Design review of an antibody Fv against a Liquorilactobacillus DUF4828 protein

The starting design is an antibody Fv that lies across the strands and neighbouring loops of a DUF4828 domain-containing protein from Liquorilactobacillus. All structures and binding changes here come from computer prediction, and none has been measured at the bench.

Target sequence: MNISNRYIGKWNFKDDINGRVHILQITKTLNILIDNRELPGKIVHLDEKELLFLDTYGYHLRVDVSEDRPISLFDEADNQVYPVTRCENLGKTEVTKGK

Starting design: VH: EVQLQESGPSLVKPSQTLSLTCSVTGDSISSYAWSWIRKFPGNKLEYMGYIFFDGRTNYHPSLKSRISITRDTSKNQYYLQLNSVTTEDTATYYCARSGGEYWGQGTSVTVSS VL: DIVLTQSPATLSVTPGDSVSLSCRASQSVKRLLHWYQQKSHESPRLLIKYISELESGIPSRFSGSGSGTDFTLSINSVETEDFGMYFCQQRASPFSTFGGGTKLEIK

In silico complex, binder last:
């Protein structure tokens, strides 16, 4: 129904050099964060296949979708394409008794 | 208004280094990414490389062994060096803001003995 | 490298004609396809970004369309100032490339 829902969440990706895990977060208001730092910019295109973001320095990020889920991140500033997978920890905020 | 102007030699001998300067006014080179593009005889455009707001660079793979893009933020200028030129490097060279919105006027460079 | 093939190489028209210029990519460039105009002795001028978004100051007779690998620049009722070279550019992969260009010339 809502095209943006497939993008909302936290997504893992690894740099190719060190294998370090990074977190892409897309919020309900479609703000973009890398490793908890919000990127300044705007979404320039959004549909069922891609989310395209232009930062204030003129760099693009593009999240590509296959089978209704993100599969890759193109990062123009890094000159790289990264596979992405959903973070398993998203939404796990239970279980404290008594509340 | 953002303006870019290329400067440098119009004639370079084979095996020498081509050095060009792009002078930028109306914008800080620390605020965006900046590119070098060339147009060969026959109207083929080649995106040579760019320098980011923080000084990082990316180069076309075919040029990586002999290209260097640098900057001087105090002069608001960025530079192209292309080593070991041949006649195949004869082209019009443009500096441009990487979004493609602003281009210099271009400078014609001939590589000839 | 993503290869952009532009056709025709040359298009001869009379002012007032409407025309379409083709750009075909060797693989999908998604939304990251831009169009430039270059007149004789001038620098390239950005016309259209992201397939169909007209750059500020560009006349509305220019339009872009397409998706994936097939893209079209259209000029409705060509004016005398429109003659020159037209290039497509992709920024969809490491590294950006340009098409070979279409020359729009007076018939």
């Amino acid at each position: 129904m809502n095209i943006s829902n497939r993008y909302i969440g936290k997504w893992n990706f690894k740099d190719d050099i060190n294998g370090r895990v990074h977190i892409l977060q897309i919020t309900k208001t479609l703000n973009i964060l890398i490793d908890n730092r919000e990127l300044p910019g705007k979404i320039v295109h959004l549909d069922e296949k891609e989310l395209l973001f232009l930062d204030t320095y003129g760099y693009h990020l593009r999240v590509d979708v296959s089978e209704d889920r993100p599969i890759s991140l193109f990062d123009e500033a890094d000159n790289q394409v990264y596979p992405v997978t959903r973070c398993e920890n998203l939404g796990k905020t239970e279980v404290t008794k008594g509340k | 208004e953002v303006q870019l102007q290329e400067s440098g030699p119009s004639l370079v001998k084979p095996s020498q280094t081509l050095s060009l300067t792009c002078s930028v006014t109306g914008d800080s080179i620390s605020s965006y990414a900046w590119s070098w593009i060339r147009k060969f005889p026959g109207n083929k455009l080649e995106y040579m490389g760019y320098i980011f707001f923080d000084g990082r660079t990316n180069y076309h793979p075919s040029l990586k062994s002999r290209i260097s893009i640098t900057r001087d933020t105090s002069k608001n200028q960025y530079y192209l060096q292309l080593n070991s030129v041949t006649t195949e490097d004869t082209a019009t060279y443009y500096c441009a803001r990487s979004g493609g919105e602003y281009w210099g006027q271009g400078t014609s460079v001939t590589v000839s003995s | 490298d993503i290869v952009l093939t532009q056709s025709p190489a040359t298009l001869s028209v009379t002012p007032g004609d409407s025309v379409s210029l083709s750009c075909r990519a060797s693989q999908s460039v998604k939304r990251l396809l831009h169009w430039y105009q270059q007149k004789s002795h001038e620098s390239p001028r950005l016309l259209i970004k992201y397939i169909s978004e007209l750059e500020s100051g560009i006349p509305s007779r220019f339009s872009g369309s397409g998706s994936g690998t097939d893209f079209t620049l259209s000029i409705n009722s060509v004016e005398t100032e429109d003659f020159g070279m037209y290039f497509c550019q992709q920024r969809a992969s490491p590294f950006s490339t340009f098409g070979g260009g279409t020359k729009l010339e007076i018939k």

Binder residues are marked HC (heavy chain) or LC (light chain) and numbered sequentially along each chain, not by an antibody scheme. HC Tyr32, Ala33, Phe52 and Phe53 gather around target Tyr57, Gly58 and Tyr59. LC Leu32 and Tyr50 cover target Leu52 and His60, while LC Lys30 and Arg91 form salt bridges with target Asp64 and Glu76. This design is the current lead as the rounds begin.

Under LC Arg91Asn, in CDR-L3, predicted affinity moves sharply downward, and the variant has no reliable pose. Asparagine is short and neutral, so it probably cannot replace the salt bridge to target Glu76. The edit is dropped.

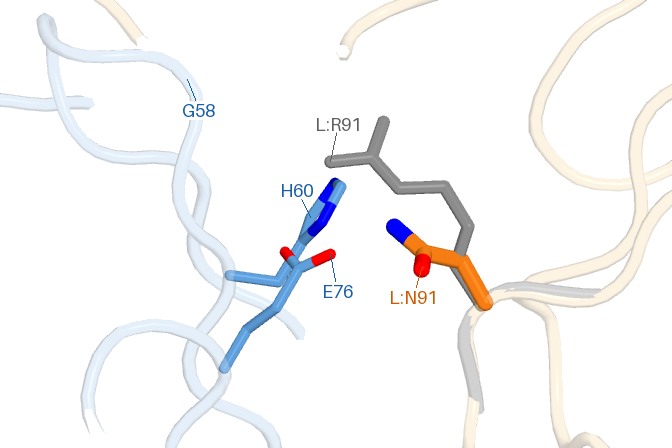
LC Arg91Asn overlaid on the earlier pose near target Gly58, His60 and Glu76, with the old side chain gray, the new one orange and target residues blue. Only one of the repeated predictions is pictured each time, with dashes for its possible hydrogen bonds; some don't hold up in repeat predictions, and the text doesn't count them.

Predicted affinity after LC Leu32Tyr and LC Pro94Met is greatly reduced, with no dependable placement. In the current lead, the CDR-L1 leucine nestles against target Leu52, His60 and Phe74, and the CDR-L3 proline against Phe74 and Asn79. Tyrosine may crowd that patch, or methionine may loosen the loop. Neither is kept.

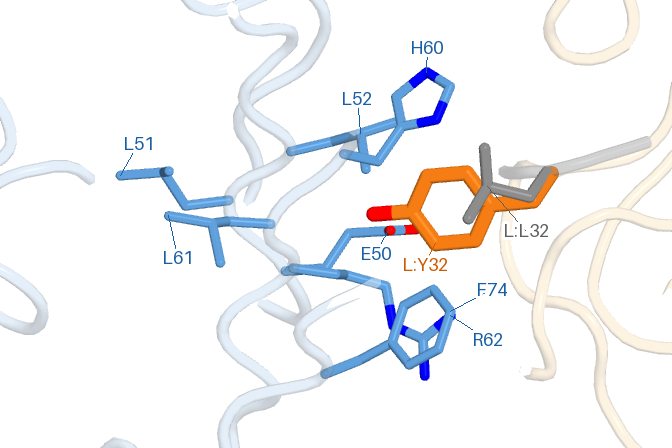
LC Leu32Tyr overlaid on the earlier pose near target Leu52, His60 and Phe74.

HC Ser31Ile with LC Leu32Ile likely disfavors complex formation, and the pose becomes uncertain. The CDR-H1 serine only grazes target Thr56 and Tyr57. Isoleucine adds bulk there, and at LC 32 it branches closer to the backbone than leucine, so either could spoil the fit. Both are dropped.

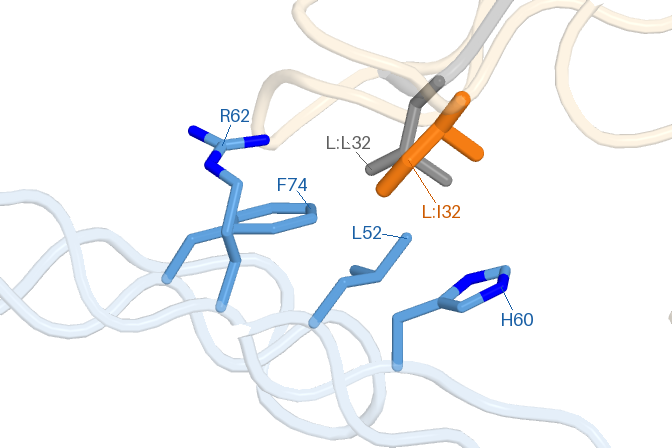
LC Leu32Ile near target Leu52, His60 and Phe74.

The thing to know about LC Tyr50Phe is that it is predicted to weaken the interaction greatly, leaving no credible pose. This CDR-L2 tyrosine rests on target Val44, Leu52 and His60 and hydrogen-bonds to His60. Phenylalanine lacks only the hydroxyl, which suggests that this bond matters. Tyrosine stays.

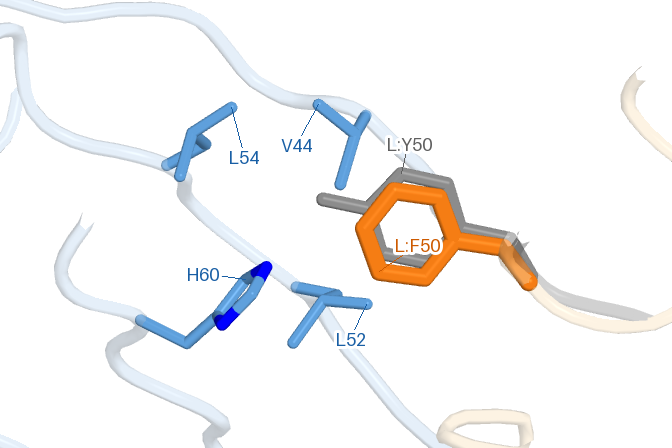
LC Tyr50Phe overlaid on the earlier pose near target Val44, Leu52 and His60.

Binding-wise, the variant with LC Arg31His and LC Glu53Gln is predicted to be improved. In CDR-L1, histidine keeps arginine's hydrogen bond to target His45 and backbone bond to Glu50, gives up packing on Leu52, and adds packing and another hydrogen bond with Glu50. In CDR-L2, glutamine bonds to the backbone of target Val44, where glutamate had no lasting contact. These gains seem to outweigh losing the LC Lys30 salt bridge and a backbone bond from HC Phe53 to target Tyr59. Both edits enter the current lead.

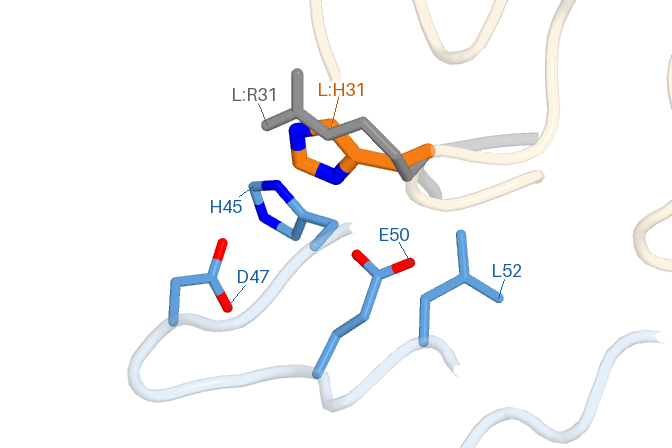
LC Arg31His near target His45, Asp47, Glu50 and Leu52.

Swapping in HC Phe53His and LC Lys30Ser is expected to leave the Fv a stronger binder. The CDR-H2 histidine still leans on target Tyr57, and the backbone bond to Tyr59 returns. Serine trades lysine's packing against target Glu50 and Arg62 for a hydrogen bond to Glu50, and may also ease repulsion from Arg62. Their shares cannot be separated, and both are carried forward.

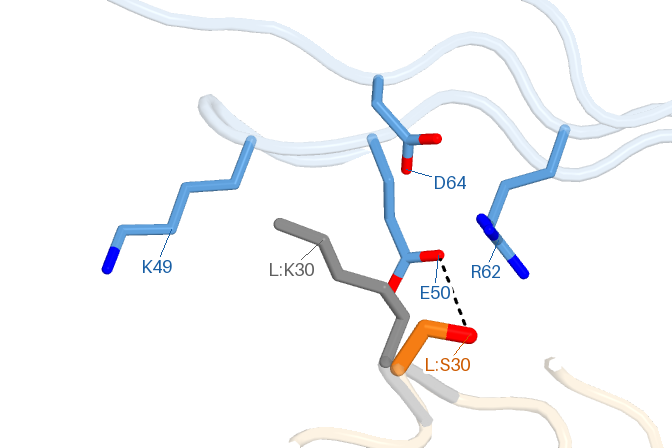
LC Lys30Ser near target Glu50, Arg62 and Asp64.

Under HC Ser30Val and LC Tyr50Val, modelled affinity falls steeply and no convincing pose emerges. The CDR-H1 serine only brushes target Tyr57. Valine at LC 50 lacks both ring and hydroxyl, making it the likelier cause given the phenylalanine result. The pair is dropped.

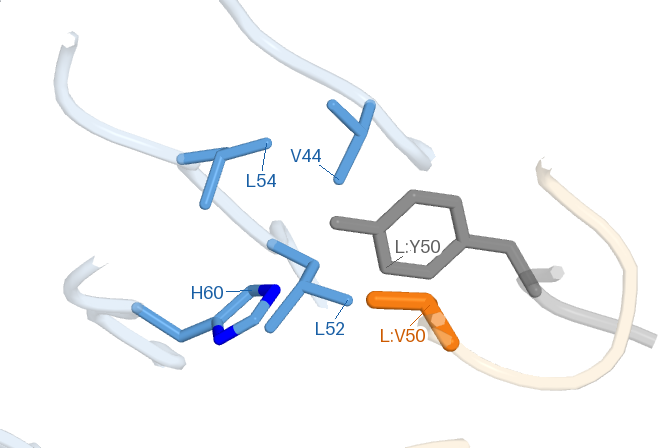
LC Tyr50Val near target Val44, Leu52 and His60.

Computed affinity after LC Ser30Leu and LC Leu32Gly is much reduced, again without a trustworthy pose. Leucine cannot make serine's bond to target Glu50, and glycine offers no side chain to Leu52, His60 and Phe74. Either loss could be responsible, and neither edit is kept.

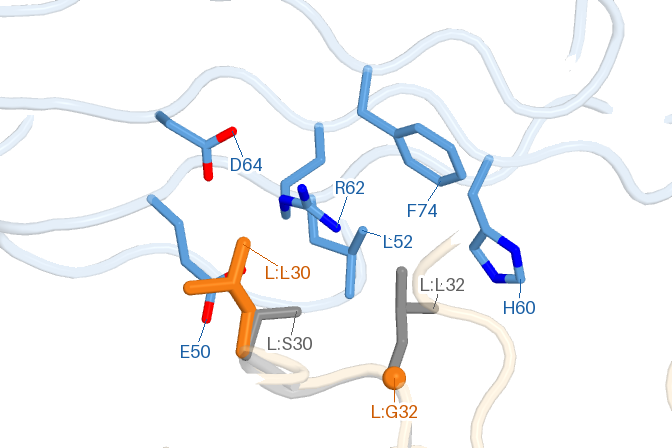
LC Ser30Leu and Leu32Gly overlaid on the earlier pose near target Glu50, Leu52, His60 and Phe74.

HC Ser98Ala likely leaves complex formation about unaffected. Neither side chain at this CDR-H3 position holds a contact with the target. The backbone bond from LC Ala92 to target Arg62 disappears at no evident cost, and the current lead stands.

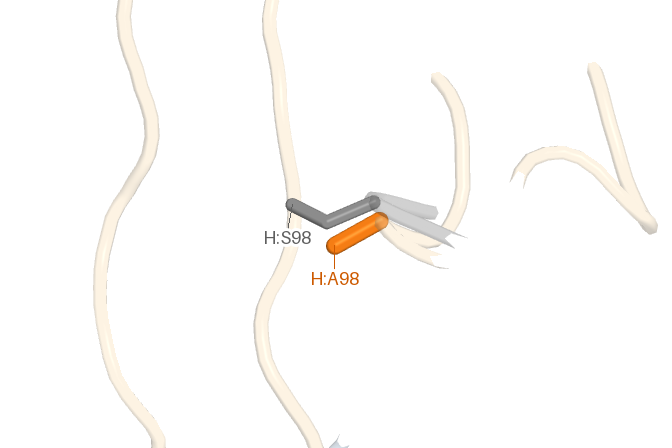
HC Ser98Ala, with no target residue close enough to be drawn.

The thing to know about HC Tyr32Gly is that it severely weakens the predicted interaction and leaves the pose unresolved. The CDR-H1 ring lies along target Thr56, Tyr57 and Gly58. Glycine removes that surface and may make the loop floppier, so tyrosine stays.

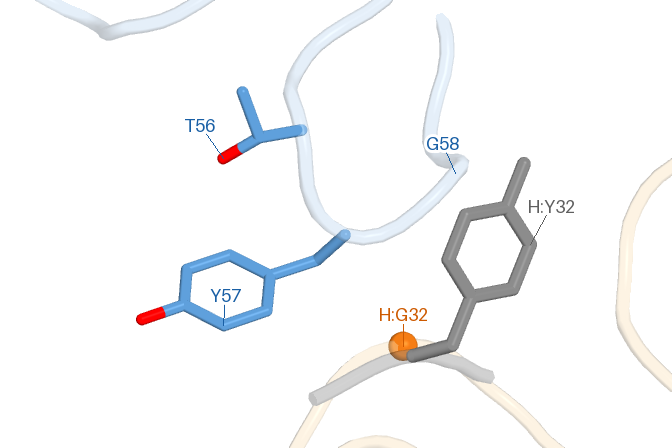
HC Tyr32Gly overlaid on the earlier pose near target Thr56, Tyr57 and Gly58.

Binding-wise, the variant with HC Arg56Lys and LC Phe95Thr is predicted to be badly impaired. In the current lead, the CDR-H2 arginine forms a salt bridge with target Asp78, and the CDR-L3 phenylalanine skims Asn79. Neither replacement keeps a contact, the Fv shifts, and HC Tyr32 leaves target Thr56. Lysine may lack the reach, or the phenylalanine ring may support the binder's own loops. Both edits are dropped.

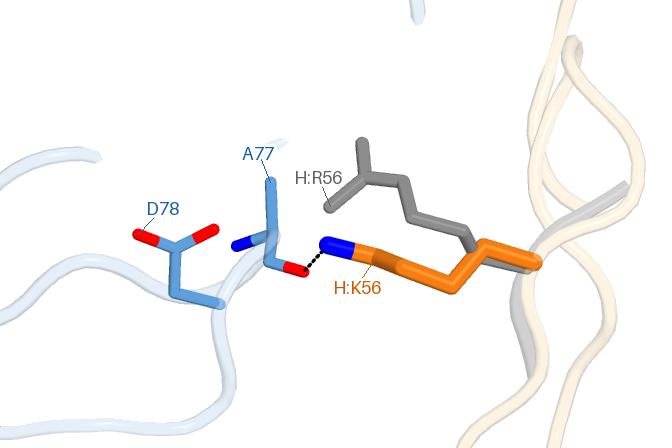
HC Arg56Lys near target Ala77 and Asp78.

Swapping in HC Ser31Trp and LC Phe95Ser is expected to leave a far weaker binder. Tryptophan settles against target Tyr57, but HC Tyr32 loses its packing on Thr56, Tyr57 and Gly58, and serine at LC 95 makes no lasting contact. The new ring may be displacing a more useful neighbour, though the LC edit could also be responsible. Neither is kept.

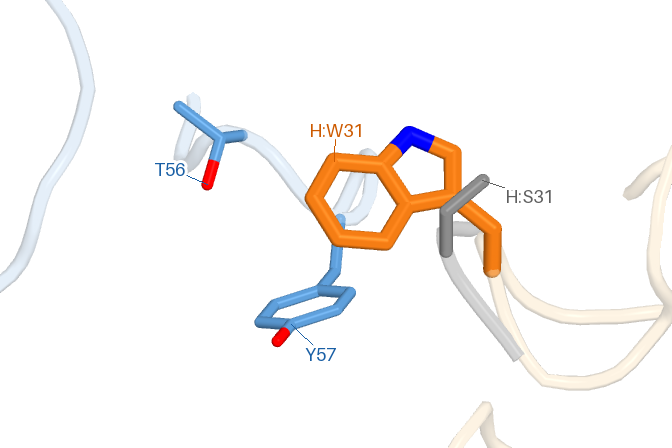
HC Ser31Trp near target Thr56 and Tyr57.

Under HC Ser31Thr and LC Arg91Tyr, predicted affinity drops a long way. Threonine only grazes target Tyr57, and tyrosine replaces the Glu76 salt bridge with glancing contact on Phe74 and Glu76. HC Tyr32 leaves target Thr56, HC Ala33 leaves Tyr59, and LC Ala92 loses its bond to Arg62. As with asparagine, the missing charge is a plausible cause. The pair is dropped.

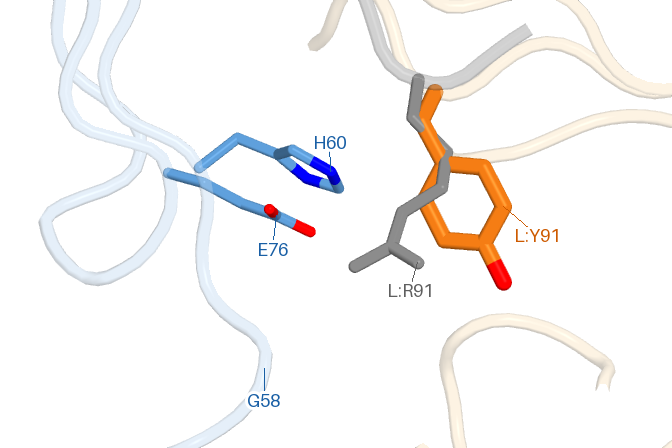
LC Arg91Tyr near target Gly58, His60 and Glu76.

Modelled affinity after HC Tyr32Trp and LC Phe95Ile is reduced. Tryptophan covers the same target residues as tyrosine, and HC Arg56 gains a bond to the backbone of target Ala77, while isoleucine loses only a faint touch on Asn79. These contacts do not explain the decline. Neither edit is kept.

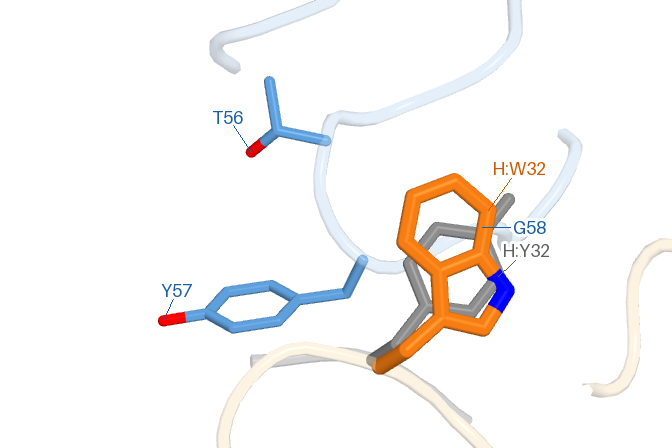
HC Tyr32Trp near target Thr56, Tyr57 and Gly58.

LC Ala92Ser likely favors complex formation. Alanine bonds to target Arg62 through its backbone, whereas serine bonds through its side chain. LC Ser30 switches its hydrogen bond from target Glu50 to Arg62, and LC Ser93 comes to rest on Phe74. Small hydroxyl groups seem to suit the arginine well enough to offset the loss of HC Ala33 packing and HC His53 backbone bonding at target Tyr59. The edit joins the current lead.

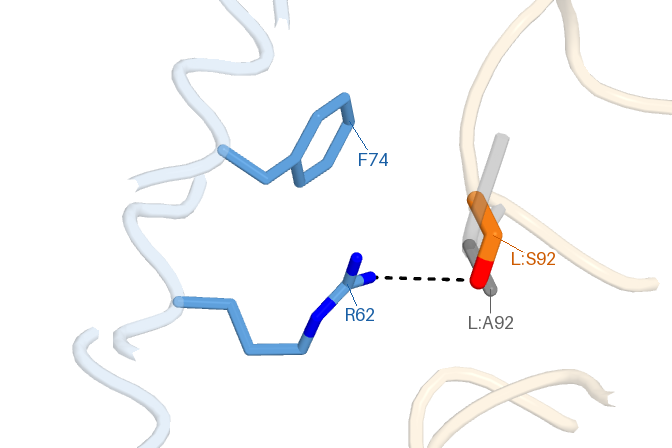
LC Ala92Ser near target Arg62 and Phe74.

The thing to know about LC His31Lys is that it is predicted to weaken the interaction. Lysine still lies against target His45 and Glu50 but loses the hydrogen bonds to both. HC Ala33 regains target Tyr59 and LC Arg91 bonds to the Gly58 backbone, apparently without compensating. Histidine stays.

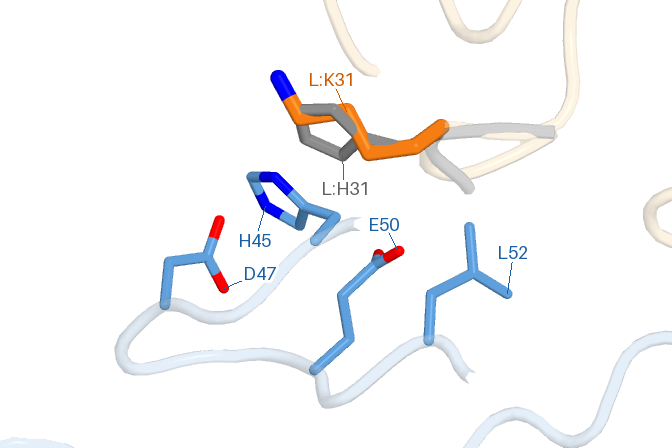
LC His31Lys near target His45, Asp47, Glu50 and Leu52.

The best design overall carries HC Phe53His with LC Lys30Ser, Arg31His, Glu53Gln and Ala92Ser. It is predicted to bind far better than the start, and its interface is modelled with confidence.

Final design: VH: EVQLQESGPSLVKPSQTLSLTCSVTGDSISSYAWSWIRKFPGNKLEYMGYIFHDGRTNYHPSLKSRISITRDTSKNQYYLQLNSVTTEDTATYYCARSGGEYWGQGTSVTVSS VL: DIVLTQSPATLSVTPGDSVSLSCRASQSVSHLLHWYQQKSHESPRLLIKYISQLESGIPSRFSGSGSGTDFTLSINSVETEDFGMYFCQQRSSPFSTFGGGTKLEIK

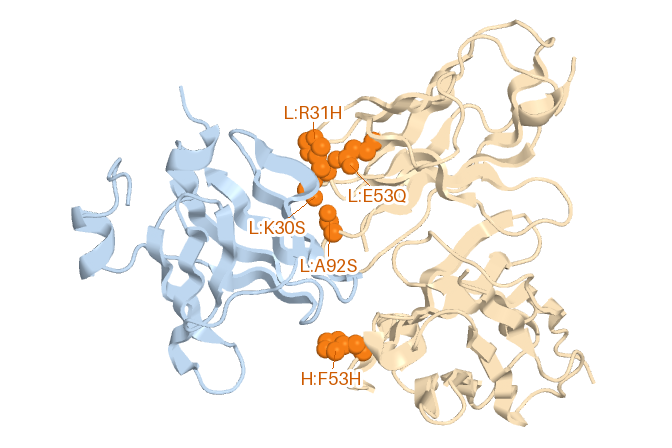
The final complex, with the target pale blue, the binder pale orange and side chains that differ from the start as orange spheres.

Against this target, the predictions favor arginine at LC 91 facing target Glu76, tyrosine at LC 50 bonding to His60, and tyrosine at HC 32 along Thr56 to Gly58. Around these, they favor polar side chains that hydrogen-bond: histidine at LC 31 for target His45 and Glu50, and serine at LC 92 for Arg62. Serine at LC 30, glutamine at LC 53 and histidine at HC 53 also belong to the favored set, though each arrives with a partner edit.

The predictions argue against removing the LC 91 charge, the LC 50 hydroxyl or the HC 32 ring, and against lysine at LC 31. More tentatively, since only paired edits test them, they favor keeping leucine at LC 32 on target Leu52, His60 and Phe74, along with HC Ser31, HC Arg56, LC Pro94 and LC Phe95.